# A minibinder against isopentenyl-diphosphate Delta-isomerase

The starting design was a helical, 65-residue minibinder set against isopentenyl-diphosphate Delta-isomerase from Gammaproteobacteria. All structures and outcomes described here were computed, and none was measured experimentally.

Target sequence: MIEEQVILVDPQGRELGEKEKMQAHRDGDLHLAFSVLLYRNRSDQREYLMHQRALGKYHSGGLWTNTCCSHPRVGETFAQAGIRRLEEEMGITAVQQLTDIGHFVYRAELDSQLVEHELDHILVAQVDELTVSPHPDEVMAYRWWPSGELAQAVVDTPELFTAWFPQVLAETENC

Starting binder: RLTRKEIREEAKKRLEKYKEEKGLSDKEFQKALIRALGFLFLHYEEYEDFDEAYDTFLKQYEREQ

Predicted starting complex, target first:
């Protein structure tokens, strides 16, 4: 079994090396991450492709979040990593390009003595019809969510969403 | 320390006053609230209390307007 690696960075995003994913989370090391949010236009509003994290995920199981999120591998661009994870998590193979619209840093203590400390890049694409075939170990449900309904759900029931999703939505709505 | 639900309730209360003071539309208010939740859910614990975190958010928000 190959141990998953993450890329460690300083606060300016300069790469410092790599470390096994779970150890980075135990040590609270700042590392690169990304969040993909796909959208499509309907006649009266934008819809976002959301997923519900599988219950067995190492954190935030059962919560709703953007289309996919993960960590780039050494040597991958963010777009390459996002396209790879779209296939791995969601079975989506039709996306050829992702736009990096910005990043943010956050630190959150998780259950089980883990810390999420990420420089998270937000990657977006407008899409048309997609085949979605989620991996059940990663995703327990998915939904095309109308933007107005999603915004209201985030405001009314924020506990149903991952900690980072409101920031991802806020940035995506600005572009 | 406040939960996400309590953070949402406090942020909404503060922004409702701000909406009235600045004449924000309902749509502008909802966008401001989502941006506030985006900031506060990630950074609230970095501050002494909610007031400090909210004031920091609001300064940044107003700079972006």
């Amino acid at each position: 079994m190959i141990e998953e690696q993450v890329i460690l960075v300083d606060p300016q995003g300069r790469e410092l090396g790599e470390k096994e994913k779970m150890q980075a989370h135990r040590d609270g090391d700042l590392h690169l991450a990304f969040s993909v949010l796909l959208y499509r236009n309907r006649s009266d509003q934008r819809e976002y492709l959301m997923h519900q994290r599988a219950l067995g995920k190492y954190h935030s199981g059962g919560l709703w979040t953007n289309t996919c999120c993960s960590h780039p591998r050494v040597g991958e661009t963010f777009a390459q990593a996002g396209i790879r994870r779209l296939e791995e998590e969601m079975g989506i193979t039709a996306v050829q390009q992702l736009t990096d619209i910005g990043h943010f840093v956050y630190r959150a203590e998780l259950d089980s003595q883990l810390v999420e400390h990420e420089l998270d890049h937000i990657l977006v694409a407008q899409v048309d019809e997609l085949t979605v075939s989620p991996h059940p170990d990663e995703v327990m449900a998915y939904r095309w969510w109308p933007s107005g309904e999603l915004a209201q759900a985030v405001v009314d029931t924020p506990e149903l969403f991952t900690a980072w999703f409101p920031q991802v939505l806020a940035e995506t709505e600005n572009c | 320390r406040l939960t996400r639900k309590e953070i949402r309730e406090e942020a909404k209360k503060r922004l409702e006053k701000y909406k009235e003071e600045k004449g924000l539309s309902d749509k502008e208010f909802q966008k401001a609230l989502i941006r506030a939740l985006g900031f506060l859910f990630l950074h609230y614990e970095e501050y002494e209390d909610f007031d400090e975190a909210y004031d920091t958010f609001l300064k940044q928000y107003e700079r972006e307007q």

The binder's first helix reached target V155, P158, F161 and A163 through R4 and R8. Its second helix lay along the target's helices from A151 to E171 and met the strand carrying F104 and Y106. Each trial altered the best design so far, called the parent sequence. Changes always refer to binder residues.

## The first helix and the target loop

Trial 1 combined R4L, R8L, F41L and H43V. The arginines had hydrogen-bonded to the target backbone at F161 and V155, while F41 met target P158 and P166, and H43 met Y106. Predicted affinity decreased sharply, and no reliable complex emerged. Leucine side chains cannot donate hydrogen bonds, a plausible but unisolated cause.

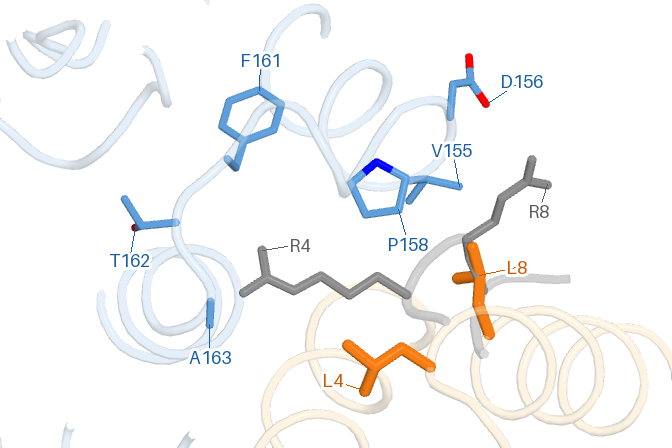
R8L and R4L near target V155, P158 and F161, with old side chains gray, new ones orange and target residues blue. The close-ups each come from a single predicted structure, whose polar contacts are dashed; a bond that most other predictions lack is treated as absent in the text.

Trial 2 paired R4H, at the residue bonded to target F161, with L37R, at a leucine that grazed target V154, V155 and P166. The pair was predicted to be highly deleterious. The binder could not be placed with confidence; histidine may have been too short, or arginine unsuited to that nonpolar patch.

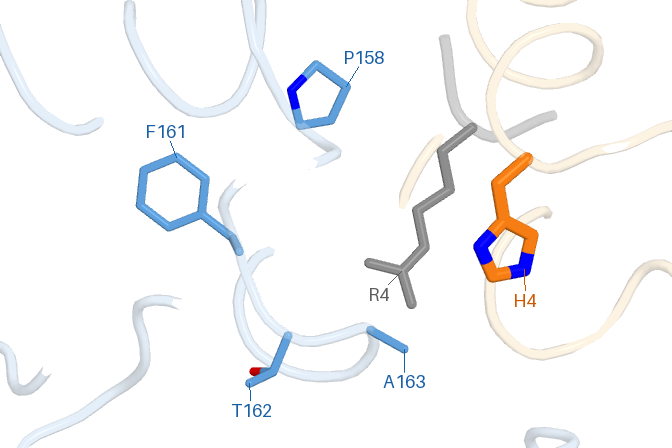
R4H beside target P158, F161 and A163.

## The second helix and the strand edge

Trial 3 introduced H43Y and D49S. H43 had rested against target Y106, and loop residue D49 had no lasting contact. The modelled interaction got stronger, and this became the parent sequence. Y43 touched target V105 and Y106 and hydrogen-bonded to the V105 backbone, while binder R4 gained contact and a backbone hydrogen bond with target P158. With S49 still off the interface, tyrosine's longer reach was the likelier explanation.

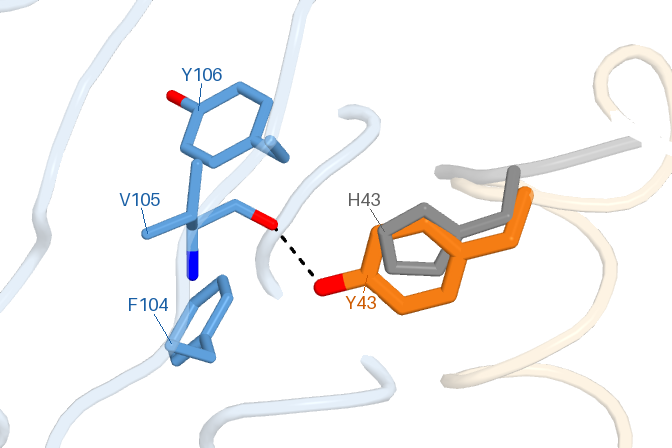
H43Y beside target F104, V105 and Y106.

Trial 4 made G38A, where glycine had skimmed target P166 and Q167, and Y43F, which removed the hydroxyl available to target V105. Predicted affinity decreased. A38 settled against P166 and Q167, but F43 only brushed the strand, and binder I34 lost target L169 and A170. The missing hydrogen bond or a nudge from the added methyl group could have been responsible.

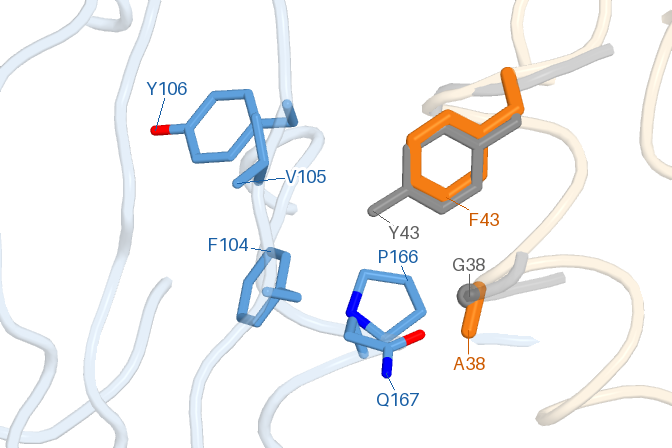
Y43F and G38A with target V105, Y106, P166 and Q167.

## Both ends of the binding face

In trial 5, R4K replaced the arginine bonded to the target backbone at P158 and F161, and E46L altered a residue with no regular contact. Together they were expected to hurt. K4 made only glancing contacts, binder K5 lost its salt bridge to target E159, and Y43 slipped off target Y106. The loop was apparently held more loosely, though lysine alone could not be blamed.

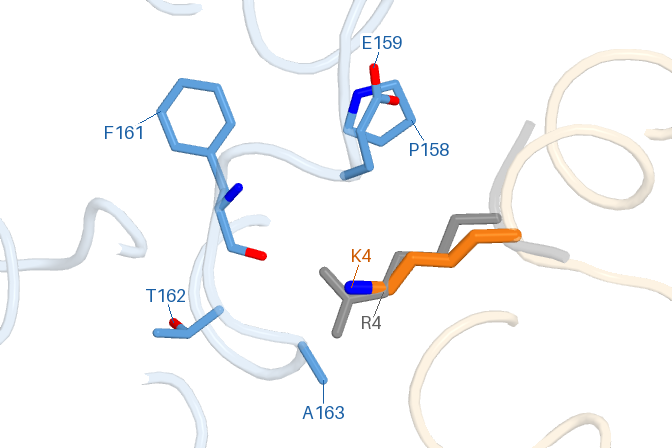
R4K near target P158, E159 and F161.

Trial 6 brought together R8K, L42M, Y43I and S49D. R8 had bonded to the target backbone at V155 and D156, L42 had met target F104, Y106 and Q167, and Y43 had held V105; S49 had no steady partner. The modelled interaction got much weaker. M42 kept leucine's partners, but K8 lost the V155 bond and I43 left the strand. Binder E45 also came near the like-charged target E109. Lost hydrogen bonds and repulsion probably added up.

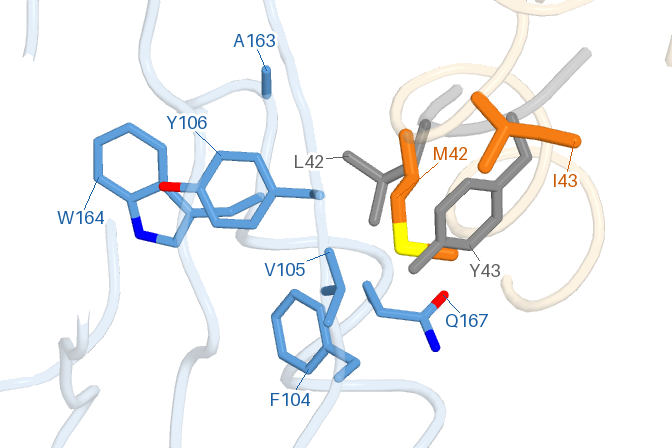
L42M and Y43I against target F104, V105, Y106 and Q167.

## The nonpolar middle

Trial 7 applied L33F, L37H, F41Y and L42F. L33 and L37 had touched target V155, F41 the prolines P158 and P166, and L42 the patch around F104. The set was predicted to be very harmful and yielded no dependable binding arrangement. Enlarging so many side chains on one helix face may have crowded the interface.

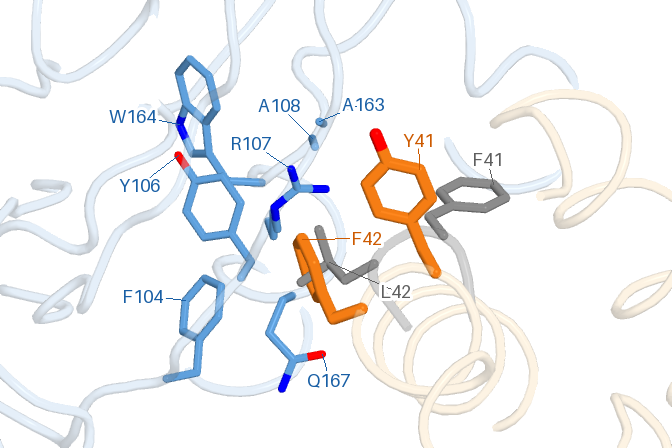
L42F and F41Y near target F104, Y106, A163 and W164.

Trial 8 placed tyrosines, through R4Y and L37Y, at the residue bonded to target P158 and F161 and the one touching V155. Predicted affinity fell steeply. Y37 spread across target V154, V155, P158 and P166 and bonded to the V155 backbone, which binder R8 no longer did. Y4 touched target E159 and A163 without arginine's hydrogen bonds. The new contacts seemingly came at the expense of more useful ones.

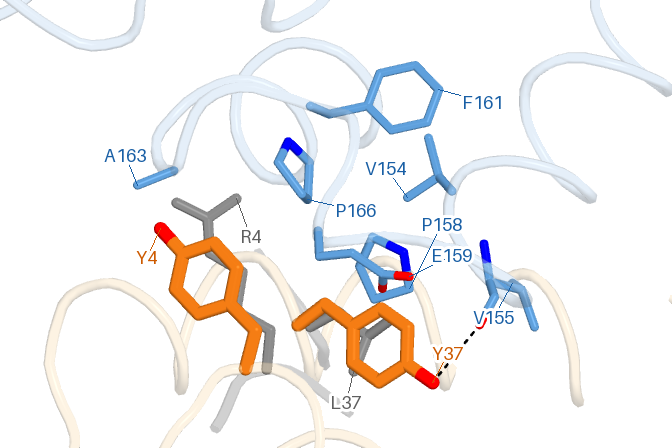
R4Y and L37Y among target V155, P158, F161 and P166.

Trial 9 combined L37R, next to target V155, with Y43F, at the residue bonded to V105. It was expected to hurt severely, and the complex was left uncertain. Y43F had still allowed a defined complex in trial 4, whereas neither L37R variant gave one, suggesting that a charge fitted this nonpolar spot poorly.

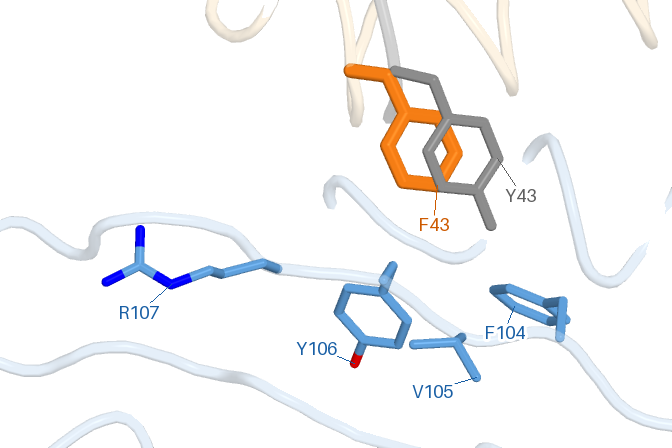
Y43F beside target V105 and Y106.

Trial 10 tested G38S and F41I, where glycine had lightly met target P166 and Q167 and phenylalanine had covered P158 and P166. The pair was predicted to be neutral, and the parent sequence stayed. S38 hydrogen-bonded to the P166 and Q167 backbone, I41 traded the prolines for A163, and binder I34 lost target L169 and A170. Gains and losses may have cancelled.

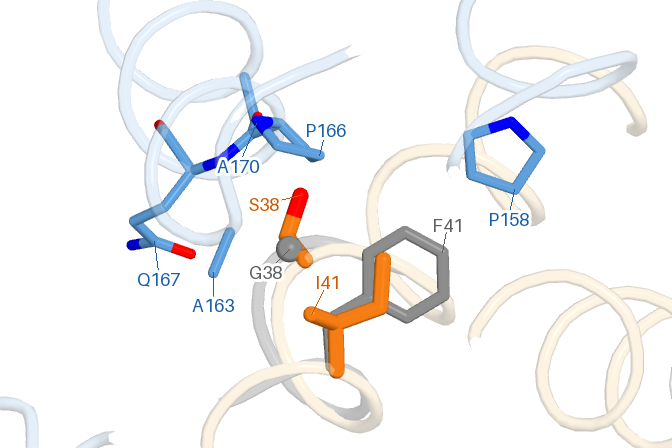
F41I and G38S with target P158, A163, P166 and Q167.

Trial 11 comprised R4T, R8M, G38T and L42A. These replaced both backbone-binding arginines, the glycine near target P166 and the leucine against F104 and Y106. A large decrease in affinity was predicted, with no trustworthy placement of the binder. Short T4 and A42 and nonpolar M8 probably could not preserve the old contacts.

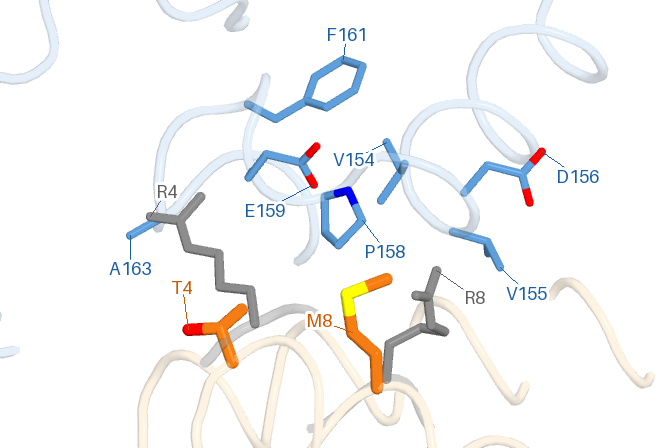
R4T and R8M near target V155, D156, P158 and F161, with the variant superimposed on the earlier design's pose.

## The rim and its neighbors

Trial 12 made K5R, at the salt bridge to target E159, and Q30V, where glutamine had touched target A151 and hydrogen-bonded to Q152. Predicted affinity increased, and both changes entered the parent sequence. R5 kept the salt bridge and also lay against E159, while V30 retained A151. Binder R8 gained contact with target P158 as R4 lost its bond there. Arginine's broader surface or valine's nonpolar fit could explain the gain.

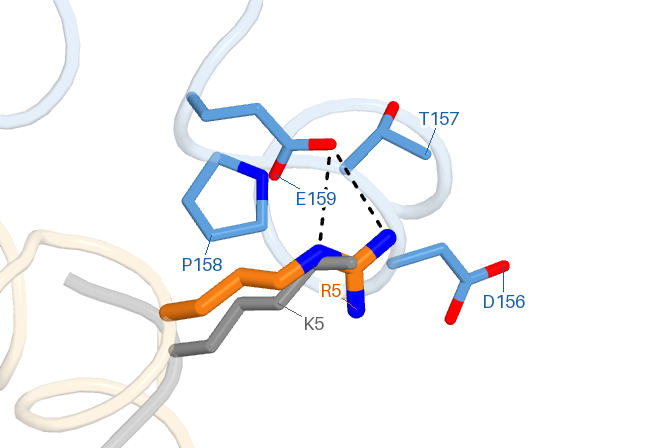
K5R beside target P158 and E159.

Trial 13 introduced R4K, L33M, Y43H and L58F. R4 had touched target P158, E159 and A163 and bonded to F161, L33 had met V155, and Y43 had held V105 and Y106. L58, in the third helix, had no stable target contact. The combination was predicted to be beneficial and was carried forward. K4 and M33 kept their predecessors' partners, H43 kept only Y106, and F58 stayed off the interface. Binder V30 gained target Q152 and L42 gained A163, while L37 lost V155. These shifts did not clearly explain the result, but lysine at position 4 was evidently workable in this setting, and the V105 bond dispensable.

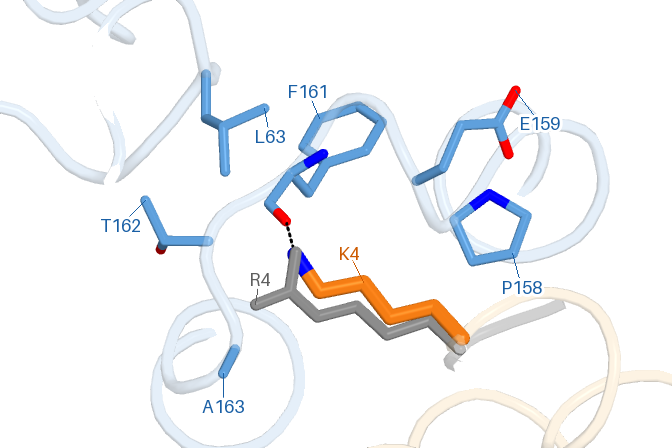
R4K near target P158, E159, F161 and A163.

Trial 14 combined K4R, R8W, V30Q and K59E. K4 had bonded to target F161, R8 to V155 and D156, and V30 had met A151 and Q152; K59 had no persistent partner. The modelled interaction weakened greatly. R4 kept the F161 bond but not the P158 and E159 contacts, Q30 bonded to Q152, and E59 stayed off the interface. W8 retained the V155 bond and lost the one to D156. Since R4 and Q30 had served in earlier parents, suspicion fell on the bulky tryptophan or the charge reversal at position 59.

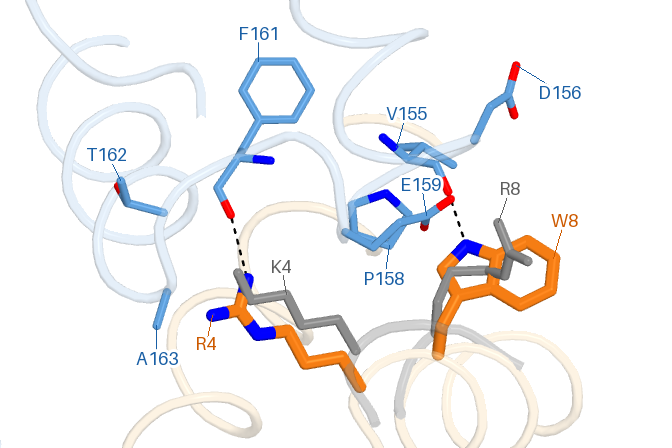
K4R and R8W with target V155, D156, P158 and F161.

Trial 15 joined K4W and V30W, at the residues meeting target F161 and A151, to G38S and F41I, both beside P166. This was predicted to be strongly deleterious, and no credible complex formed. The latter pair had appeared harmless in trial 10, so the large tryptophans were the likelier cause.

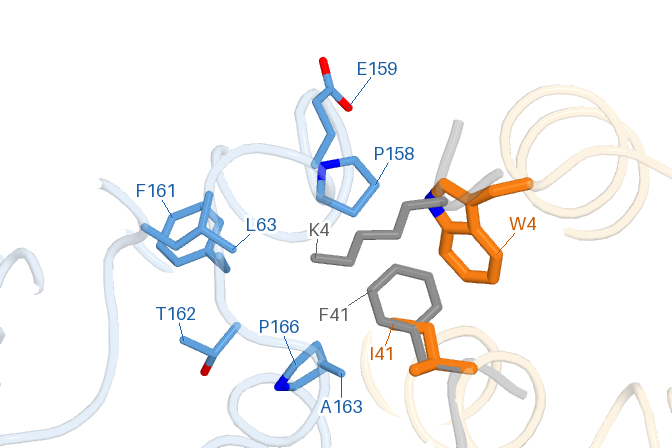
K4W and F41I near target P158, F161, A163 and P166.

Trial 16 tried K4H, R5Y, R35M and L42Y. The old residues had supplied the bond to target F161, the salt bridge to E159, and contacts with A170 and the F104 patch, respectively. Predicted affinity dropped markedly, and the binder's position was unresolved. Removing positive charges near E159 and enlarging position 42 were both plausible causes.

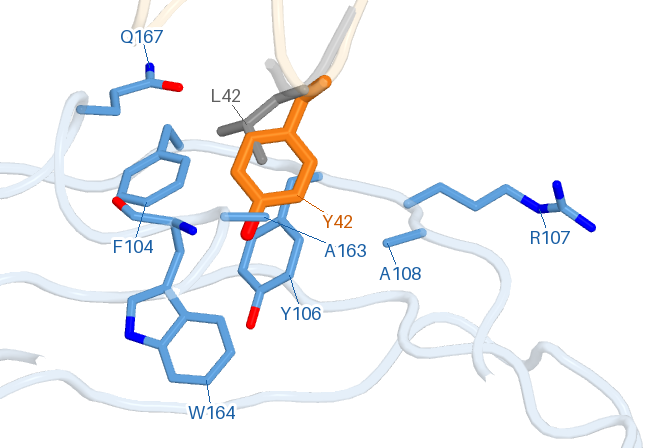
L42Y near target F104, Y106, A163 and Q167.

## What the target asks of a binder

The best design came from trial 13 and carried R4K, K5R, Q30V, L33M, D49S and L58F relative to the start. Its interface was modelled with confidence, and its predicted affinity was far higher than the starting design's.

Final binder: RLTKREIREEAKKRLEKYKEEKGLSDKEFVKAMIRALGFLFLHYEEYESFDEAYDTFFKQYEREQ

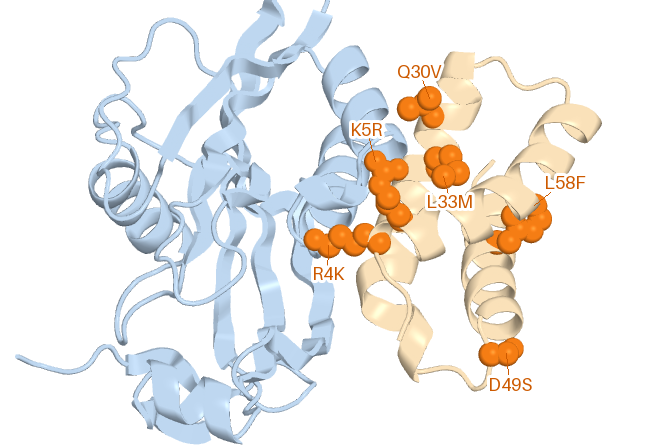
The final complex, with the target pale blue, the binder pale orange and side chains differing from the start shown as orange spheres.

The predictions favored long, positively charged side chains facing the target loop: lysine or arginine at binder position 4 for the F161 backbone, arginine at 5 for E159, and arginine at 8 for the V155 and D156 backbone. Binder R1 added a salt bridge to target E109.

Along the second helix, they favored a mostly nonpolar face. Binder V30, M33, I34 and L37 covered the target surface from A151 to A170, F41 spanned P158 and P166, and L42 met F104, Y106, A163 and Q167. Histidine or tyrosine at 43 maintained contact with target Y106.

The predictions disfavored variants with aromatic or short residues at 4, replacements for R8, charge or bulk at 37, or replacements for L42. Because every trial combined changes, these preferences remained inferences about individual positions.